# Side-chain swaps in a minibinder against LivF

The target was the branched-chain amino acid transport ATP-binding protein LivF from Methanosarcina.

Target sequence: MGIAYLPQIENIFTNLTVEENLKIAGYILENGEYRDQLDLALEVFPELTTKLKQKGGTLNGGERQFLAIASALIKKAELLILDEPTAMLSPRFANDTFQKILELKETFGLTVLIVEQNVKKALEISDNAYMLMNGRIVFEGKSEELLGHEKFENFCMGI

Starting binder sequence: QENKYNIIFIIIDPDLRDDFRKIVREYEDFDDYEEAKEKAEKGGLNPDLVKAIDKIIEEVKERRQ

A model of the two together, with the target as the first chain:
Amino acid sequence: MGIAYLPQIENIFTNLTVEENLKIAGYILENGEYRDQLDLALEVFPELTTKLKQKGGTLNGGERQFLAIASALIKKAELLILDEPTAMLSPRFANDTFQKILELKETFGLTVLIVEQNVKKALEISDNAYMLMNGRIVFEGKSEELLGHEKFENFCMGI
Amino acid sequence: QENKYNIIFIIIDPDLRDDFRKIVREYEDFDDYEEAKEKAEKGGLNPDLVKAIDKIIEEVKERRQ
Repeated sequence: MGIAYLPQIENIFTNLTVEENLKIAGYILENGEYRDQLDLALEVFPELTTKLKQKGGTLNGGERQFLAIASALIKKAELLILDEPTAMLSPRFANDTFQKILELKETFGLTVLIVEQNVKKALEISDNAYMLMNGRIVFEGKSEELLGHEKFENFCMGI
Repeated sequence: QENKYNIIFIIIDPDLRDDFRKIVREYEDFDDYEEAKEKAEKGGLNPDLVKAIDKIIEEVKERRQ
């Protein structure tokens, strides 16, 4: 089973172009396989198609995050793990990123695991949640159930 | 389509973020997930977090069926 982990920072090669980042992510894939994965990733992130020759370091924060996620998807992961994918983004770009996350699960047929500081928004887009407080699981179940939980605001403050 | 696509959110304290990263790296680096779990547990990483991540990985494996 393939797992792709996307850390919060240092998640792209800033000295390489967008195209070079994507090719490195698909390094182990055969050419036809790489092309198929690239086409799917650019379907979710069409914003990258006009920037293929641009260095990753010249992208804005939202575009860099899109490139990072697209690179992770090319690896043909069955589980994509996103470590605070919106932490460095403006509210508008954060919302755009959450919408892309919703789209990518349908396009790639994979499970997405998210850790986020924006707890309410992350719960709104997720299906299931685990909450740990003081090192112990205090909730496991449907995200909508946690959103309705009488102590929800207390859980948010404890994070 | 049902249960085929799933977004799972883990809410954790900031001081558990390093444990989360270490656990995930163990599973990413290994083809043998039982070995990854054992290493994470022996590494002194938070046991409830290891348990949650392992359960998610097992559920992903089951959905492939």

All structures and binding outcomes were computed predictions, not measurements.

## Step 1: Positions 9 and 52

The binder swaps were F to Y at position 9, a strand site against target V119, A122 and L123, and A to T at position 52, against target Y130. Once both were made, predicted binding was about as before, and the starting design remained the baseline. Both residues kept those neighbours, and Y9 added a hydrogen bond to the target's E116 backbone, suggesting room for hydroxyls but little net benefit.

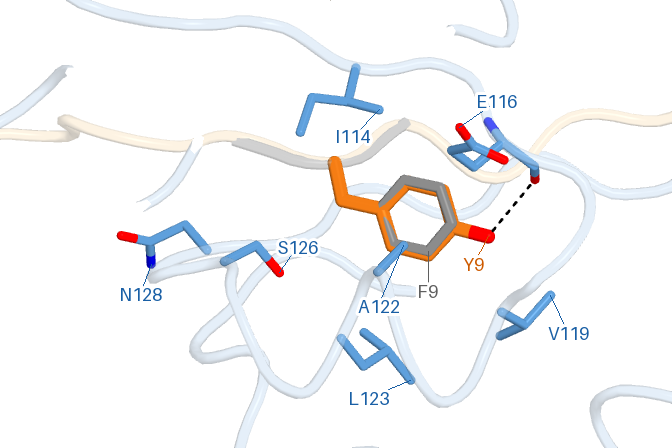
F to Y at position 9, with the old side chain gray, the new one orange, and target residues including E116, V119 and L123 blue. These views use one predicted model apiece and draw its polar contacts as dashes; the text counts only contacts that most of the models share.

## Step 2: Positions 25 and 49

R to I at position 25 and L to I at position 49 altered helix residues touching target Y5 and L132, respectively. Introducing them gave far looser predicted binding. Both isoleucines kept those partners; binder I12 lost its packing, but the contacts did not explain so large a drop.

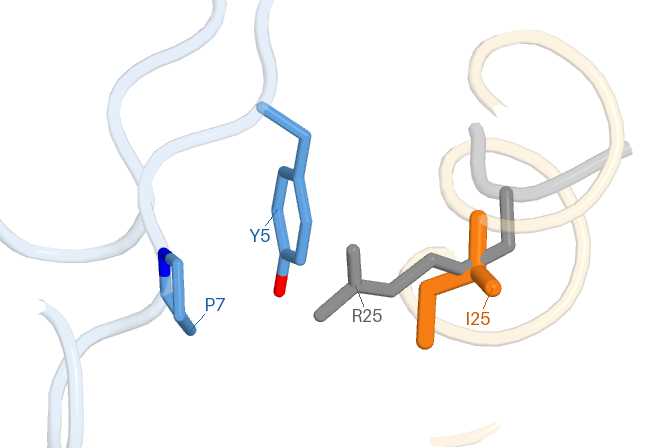
R to I at position 25, near target Y5 and P7.

## Step 3: Positions 49 and 64

L to K at position 49 replaced a contact with target L132, and R to V at position 64 a salt bridge to target E78. In their presence, modelled binding appeared greatly diminished. The binder could not be placed reliably, so blaming a buried charge or the missing salt bridge remained conjecture.

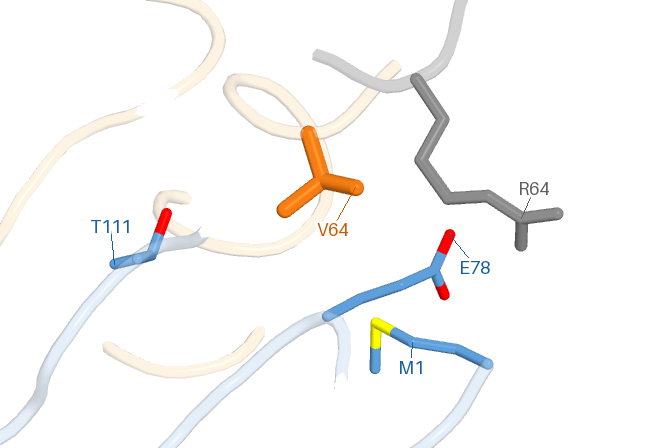
R to V at position 64, overlaid on the baseline pose near target M1, E78 and T111.

## Step 4: Positions 8 and 28

I to T at position 8 changed a strand residue against target T111, L113, N128 and Y130; E to A at position 28 changed one hydrogen-bonded to the target's Y5 backbone. With these in place, the binder was predicted to bind much as before. T8 lost target T111 but kept its backbone bonds to V112 and I114, which probably mattered more. A28 only grazed target I3.

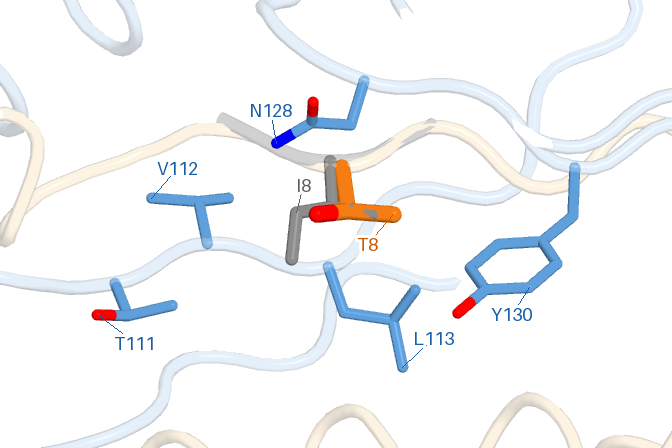
I to T at position 8, near target L113, N128 and Y130.

## Step 5: Positions 11 and 12

This step combined I to L at position 11, against target V119, L123, M131 and I159, with I to Y at position 12, against target V115 and L132. Introducing the pair gave tighter predicted binding, and it became the baseline. L11 exchanged target L123 and I159 for F152 and F155, while Y12 rested on target V115. Packing at the strand's end may have improved, though neither swap was isolated.

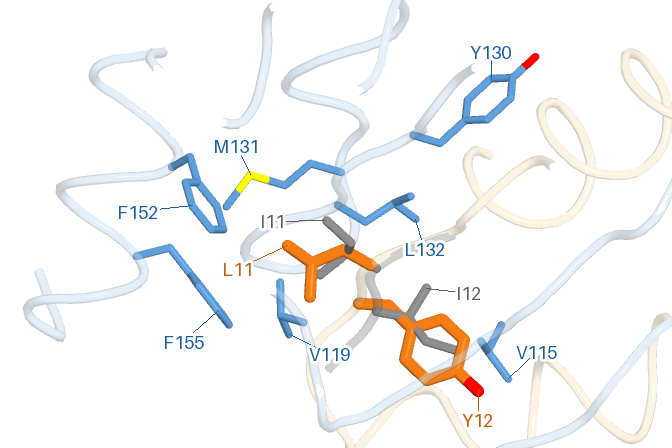
I to L at position 11 and I to Y at position 12, near target V115, M131, F152 and F155.

## Step 6: Positions 10 and 12

I to Q at position 10 replaced a residue touching target L113 and Y130 and backbone-bonded to I114; Y to E at position 12 replaced one touching target V115. In their presence, computed binding appeared diminished. Q10 moved to target V115 and Q117, and E12 only brushed Q117. Polar side chains probably suited this hydrophobic surface poorly.

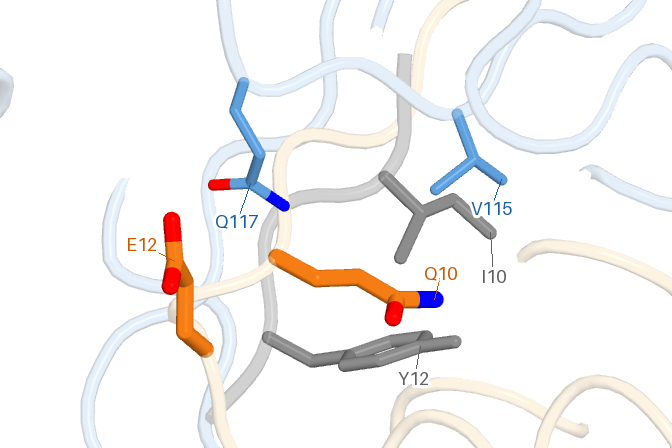
I to Q at position 10 and Y to E at position 12, near target V115 and Q117, with the baseline overlaid on the new pose.

## Step 7: Positions 12 and 48

The swaps were Y to W at position 12, on target V115, and D to K at position 48, which touched target R136 and hydrogen-bonded to the I137 backbone. Once they were made, the binder was predicted to bind far more loosely. W12 made only glancing contacts, and K48 touched just target G135. Tryptophan's bulk or lysine's repulsion by target R136 could have been responsible.

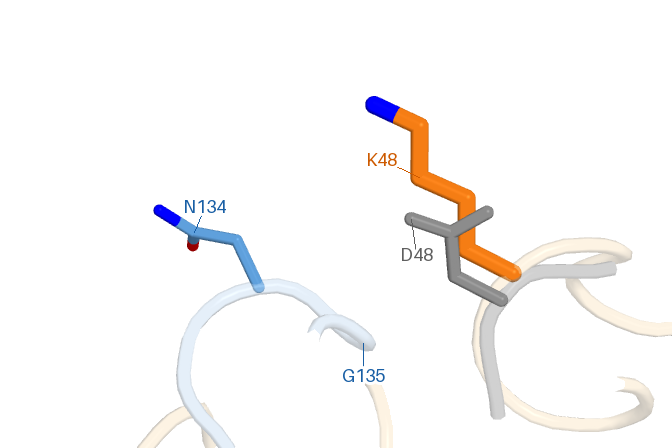
D to K at position 48, near target N134 and G135, with the baseline overlaid on the new pose.

## Step 8: Positions 13 and 21

D to I at position 13 replaced a hydrogen-bond partner of the target's N134 backbone, and R to T at position 21 a partner of target Q8 and D83. Introducing them gave looser predicted binding. The binder shifted, with I13 on target V115 and L132 and T21 scarcely reaching target Y5. The lost hydrogen bonds and salt bridge may have held it in position.

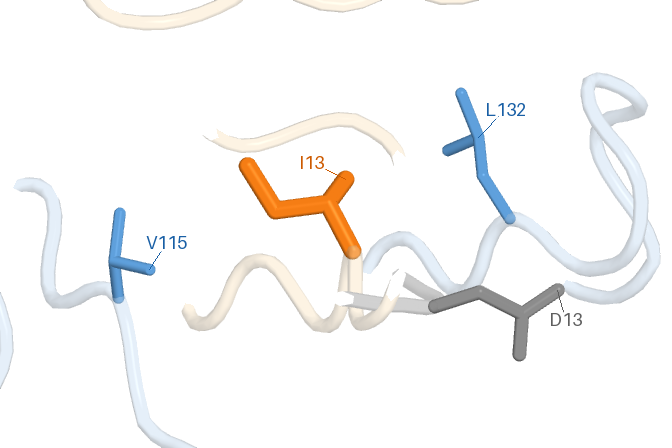
D to I at position 13, near target V115 and L132, with the baseline overlaid on the new pose.

## Step 9: Positions 6 and 61

N to P at position 6 changed a loop residue backbone-bonded to target V112, and K to E at position 61 one touching target M1. In their presence, modelled binding appeared enhanced, and this variant became the baseline. Both contacts persisted, P6 added target T111 and D127, and binder Y5 gained a hydrogen bond to target K105. Proline may have stiffened the strand's entrance, although E61 could also have contributed.

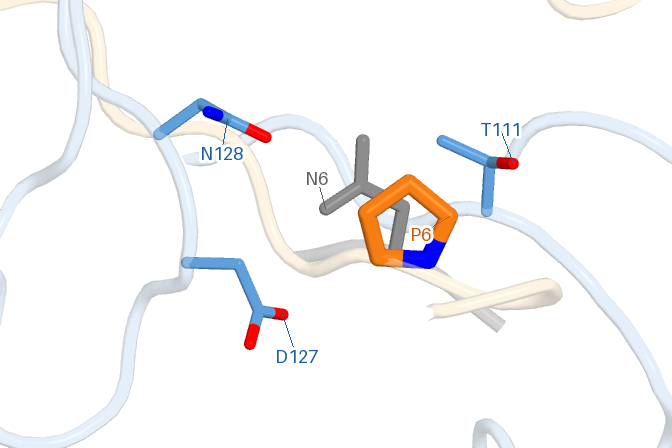
N to P at position 6, near target T111, D127 and N128.

## Step 10: Positions 7 and 28

I to K at position 7, nestled among target I101, L102 and I114, came with E to A at position 28, which now only skimmed target I3 and Y5. With both in place, the binder was predicted to bind more loosely. The pose changed and K7 left the pocket, probably because a charge was costly to bury there. A28 remained marginal.

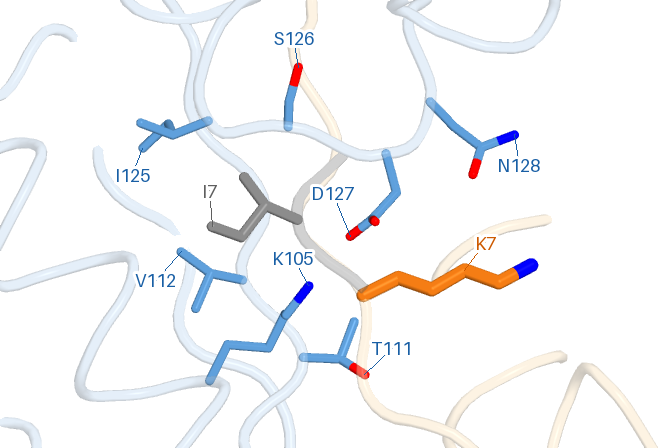
I to K at position 7, near target T111, V112 and D127.

## Step 11: Positions 7 and 60

I to K at position 7 recurred at that pocket, now with V to A at position 60, against target M1, E78, L79 and T111. Introducing them gave looser computed binding. The binder shifted again, K7 hydrogen-bonded to target N128, and A60 kept only target L79 and T111. The repeated displacement implicated the lysine.

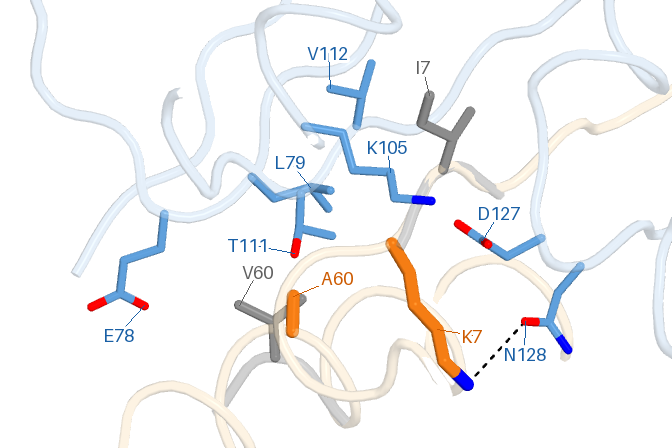
I to K at position 7 and V to A at position 60, near target L79, T111 and N128.

## Step 12: Positions 28 and 55

E to A at position 28, at the interface's edge, accompanied K to R at position 55, salt-bridged to target E140. In their presence, predicted binding appeared essentially unaffected. A28 touched target I3 and R55 kept the bridge, suggesting that either positive side chain sufficed.

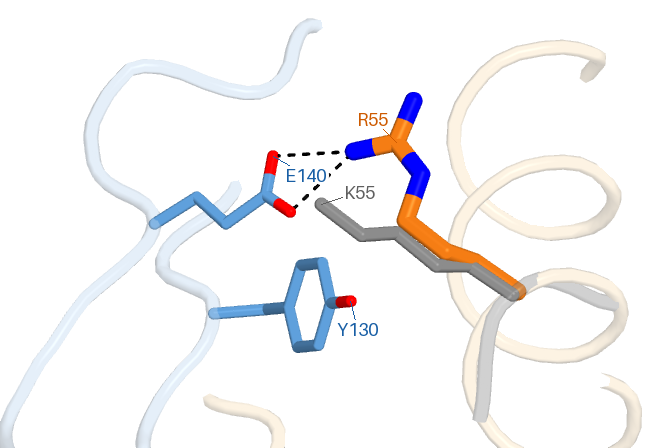
K to R at position 55, near target Y130 and E140.

## Step 13: Positions 11 and 25

The swaps were L to V at position 11, on target V119 and M131, and R to Q at position 25, on target Y5. Once they were made, modelled binding stayed about the same. V11 kept those partners and added target I159. Q25 had no lasting contact, so the arginine's seemed dispensable.

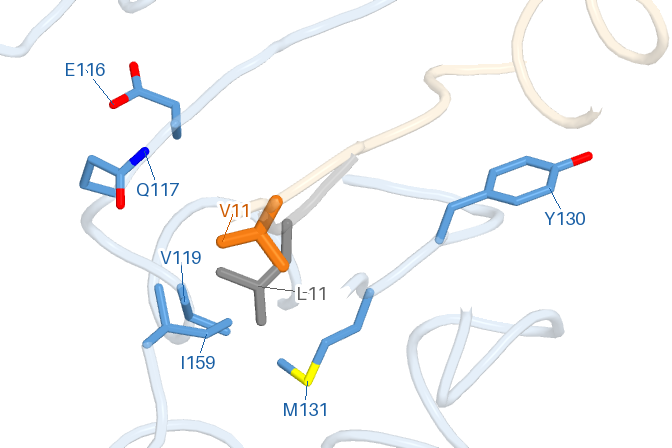
L to V at position 11, near target V119, M131 and I159.

## Step 14: Positions 8 and 49

I to V at position 8, against target L113, N128 and Y130, joined L to I at position 49, against target L132. Introducing them left predicted binding roughly steady. V8 preserved its contacts, while I49 only brushed target L132. This tolerance made I25 the likelier cause of the drop in step 2.

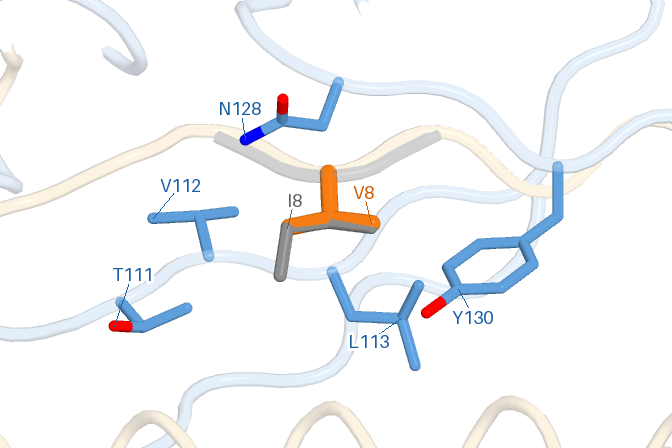
I to V at position 8, near target L113, N128 and Y130.

## Step 15: Positions 11 and 33

L to I at position 11, on target V119 and M131, was paired with Y to F at position 33, on target M1. In their presence, computed binding appeared little changed. Both retained those contacts, and F33 added target I3. The tolerated reversion hinted that Y12 had mattered more than L11 in step 5.

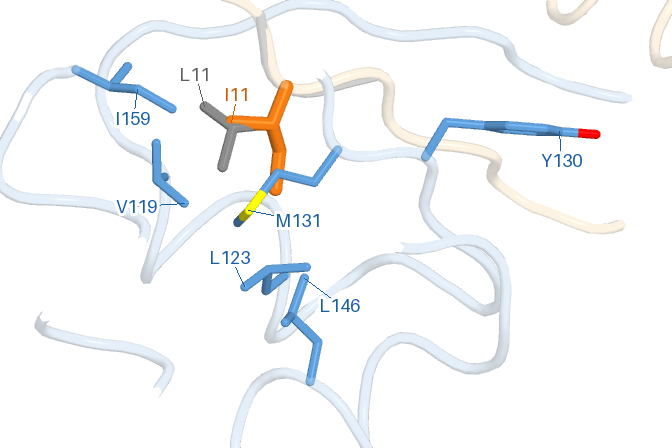
L to I at position 11, near target V119 and M131.

## Step 16: Positions 6 and 13

P to V at position 6, against target T111 and D127, came with D to E at position 13, bonded to the target's N134 backbone. With both in place, the binder was predicted to bind more loosely. E13 kept that bond, but V6 took over several contacts of binder I7, suggesting that the strand had slipped by one residue.

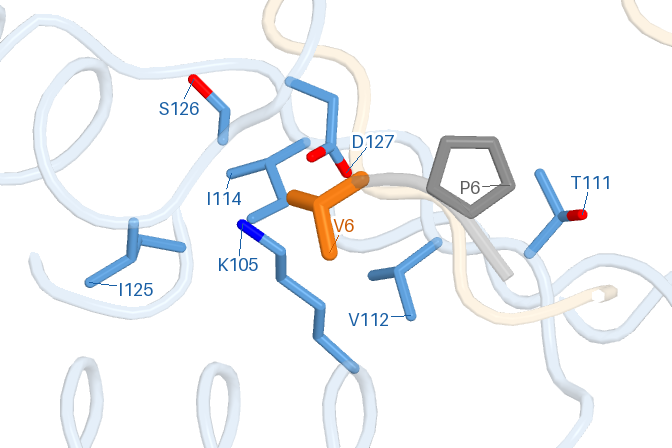
P to V at position 6, near target K105, I114 and S126.

## Step 17: Positions 8 and 10

I to T at position 8 and I to Y at position 10 changed strand residues that both touched target L113 and Y130. Introducing them gave far looser predicted binding. T8 held its contacts, whereas Y10 turned to target V115 and L132, and binder D13 lost its hydrogen bond. Since T8 had been tolerated in step 4, tyrosine's bulk was the likelier cause.

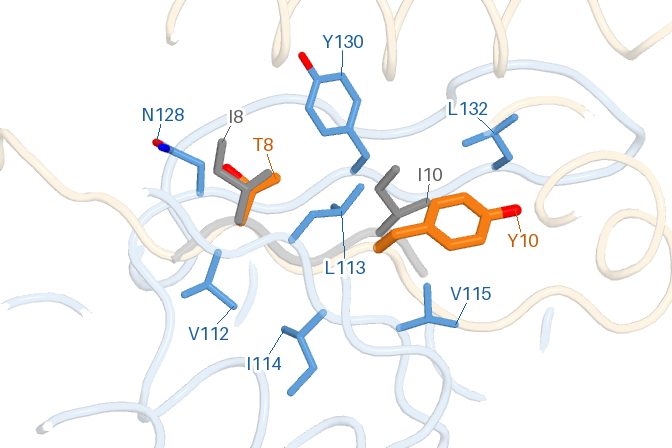
I to T at position 8 and I to Y at position 10, near target L113, V115, Y130 and L132.

## Final design and target preferences

The best design was the baseline from step 9, carrying P6, L11, Y12 and E61.

Final sequence: QENKYPIIFILYDPDLRDDFRKIVREYEDFDDYEEAKEKAEKGGLNPDLVKAIDKIIEEVEERRQ

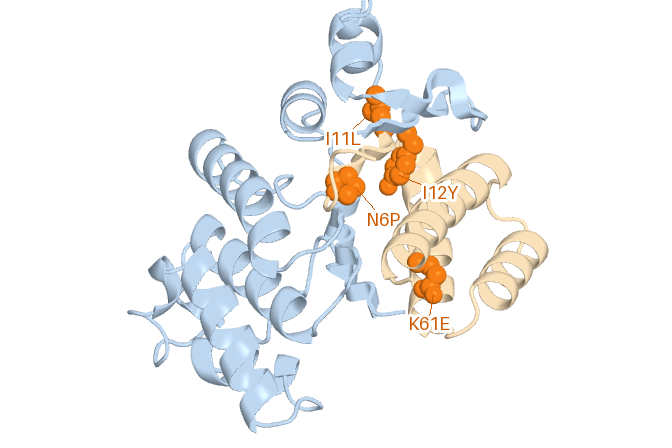
The final complex, with the target pale blue, the binder pale orange, and side chains changed from the start as orange spheres.

The predictions favored a largely hydrophobic binder strand at positions 7 to 11, backbone-paired with target V112 and I114 on one side and the D127 to L132 stretch on the other. Isoleucine suited positions 7 and 10. Position 8 accepted I, V or T, position 9 F or Y, and position 11 I, L or V. Flanking P6 and Y12 were favored, though neither was tested alone.

Beyond the strand, the models favored keeping binder D13 and D48 for hydrogen bonds to the target backbone, an aliphatic residue at 49, and positive charges at 21, 55 and 64 opposite target D83, E140 and E78. Judging from paired swaps, they argued against lysine at 7, 48 or 49, glutamine or tyrosine at 10, glutamate or tryptophan at 12, valine at 6 and isoleucine at 25.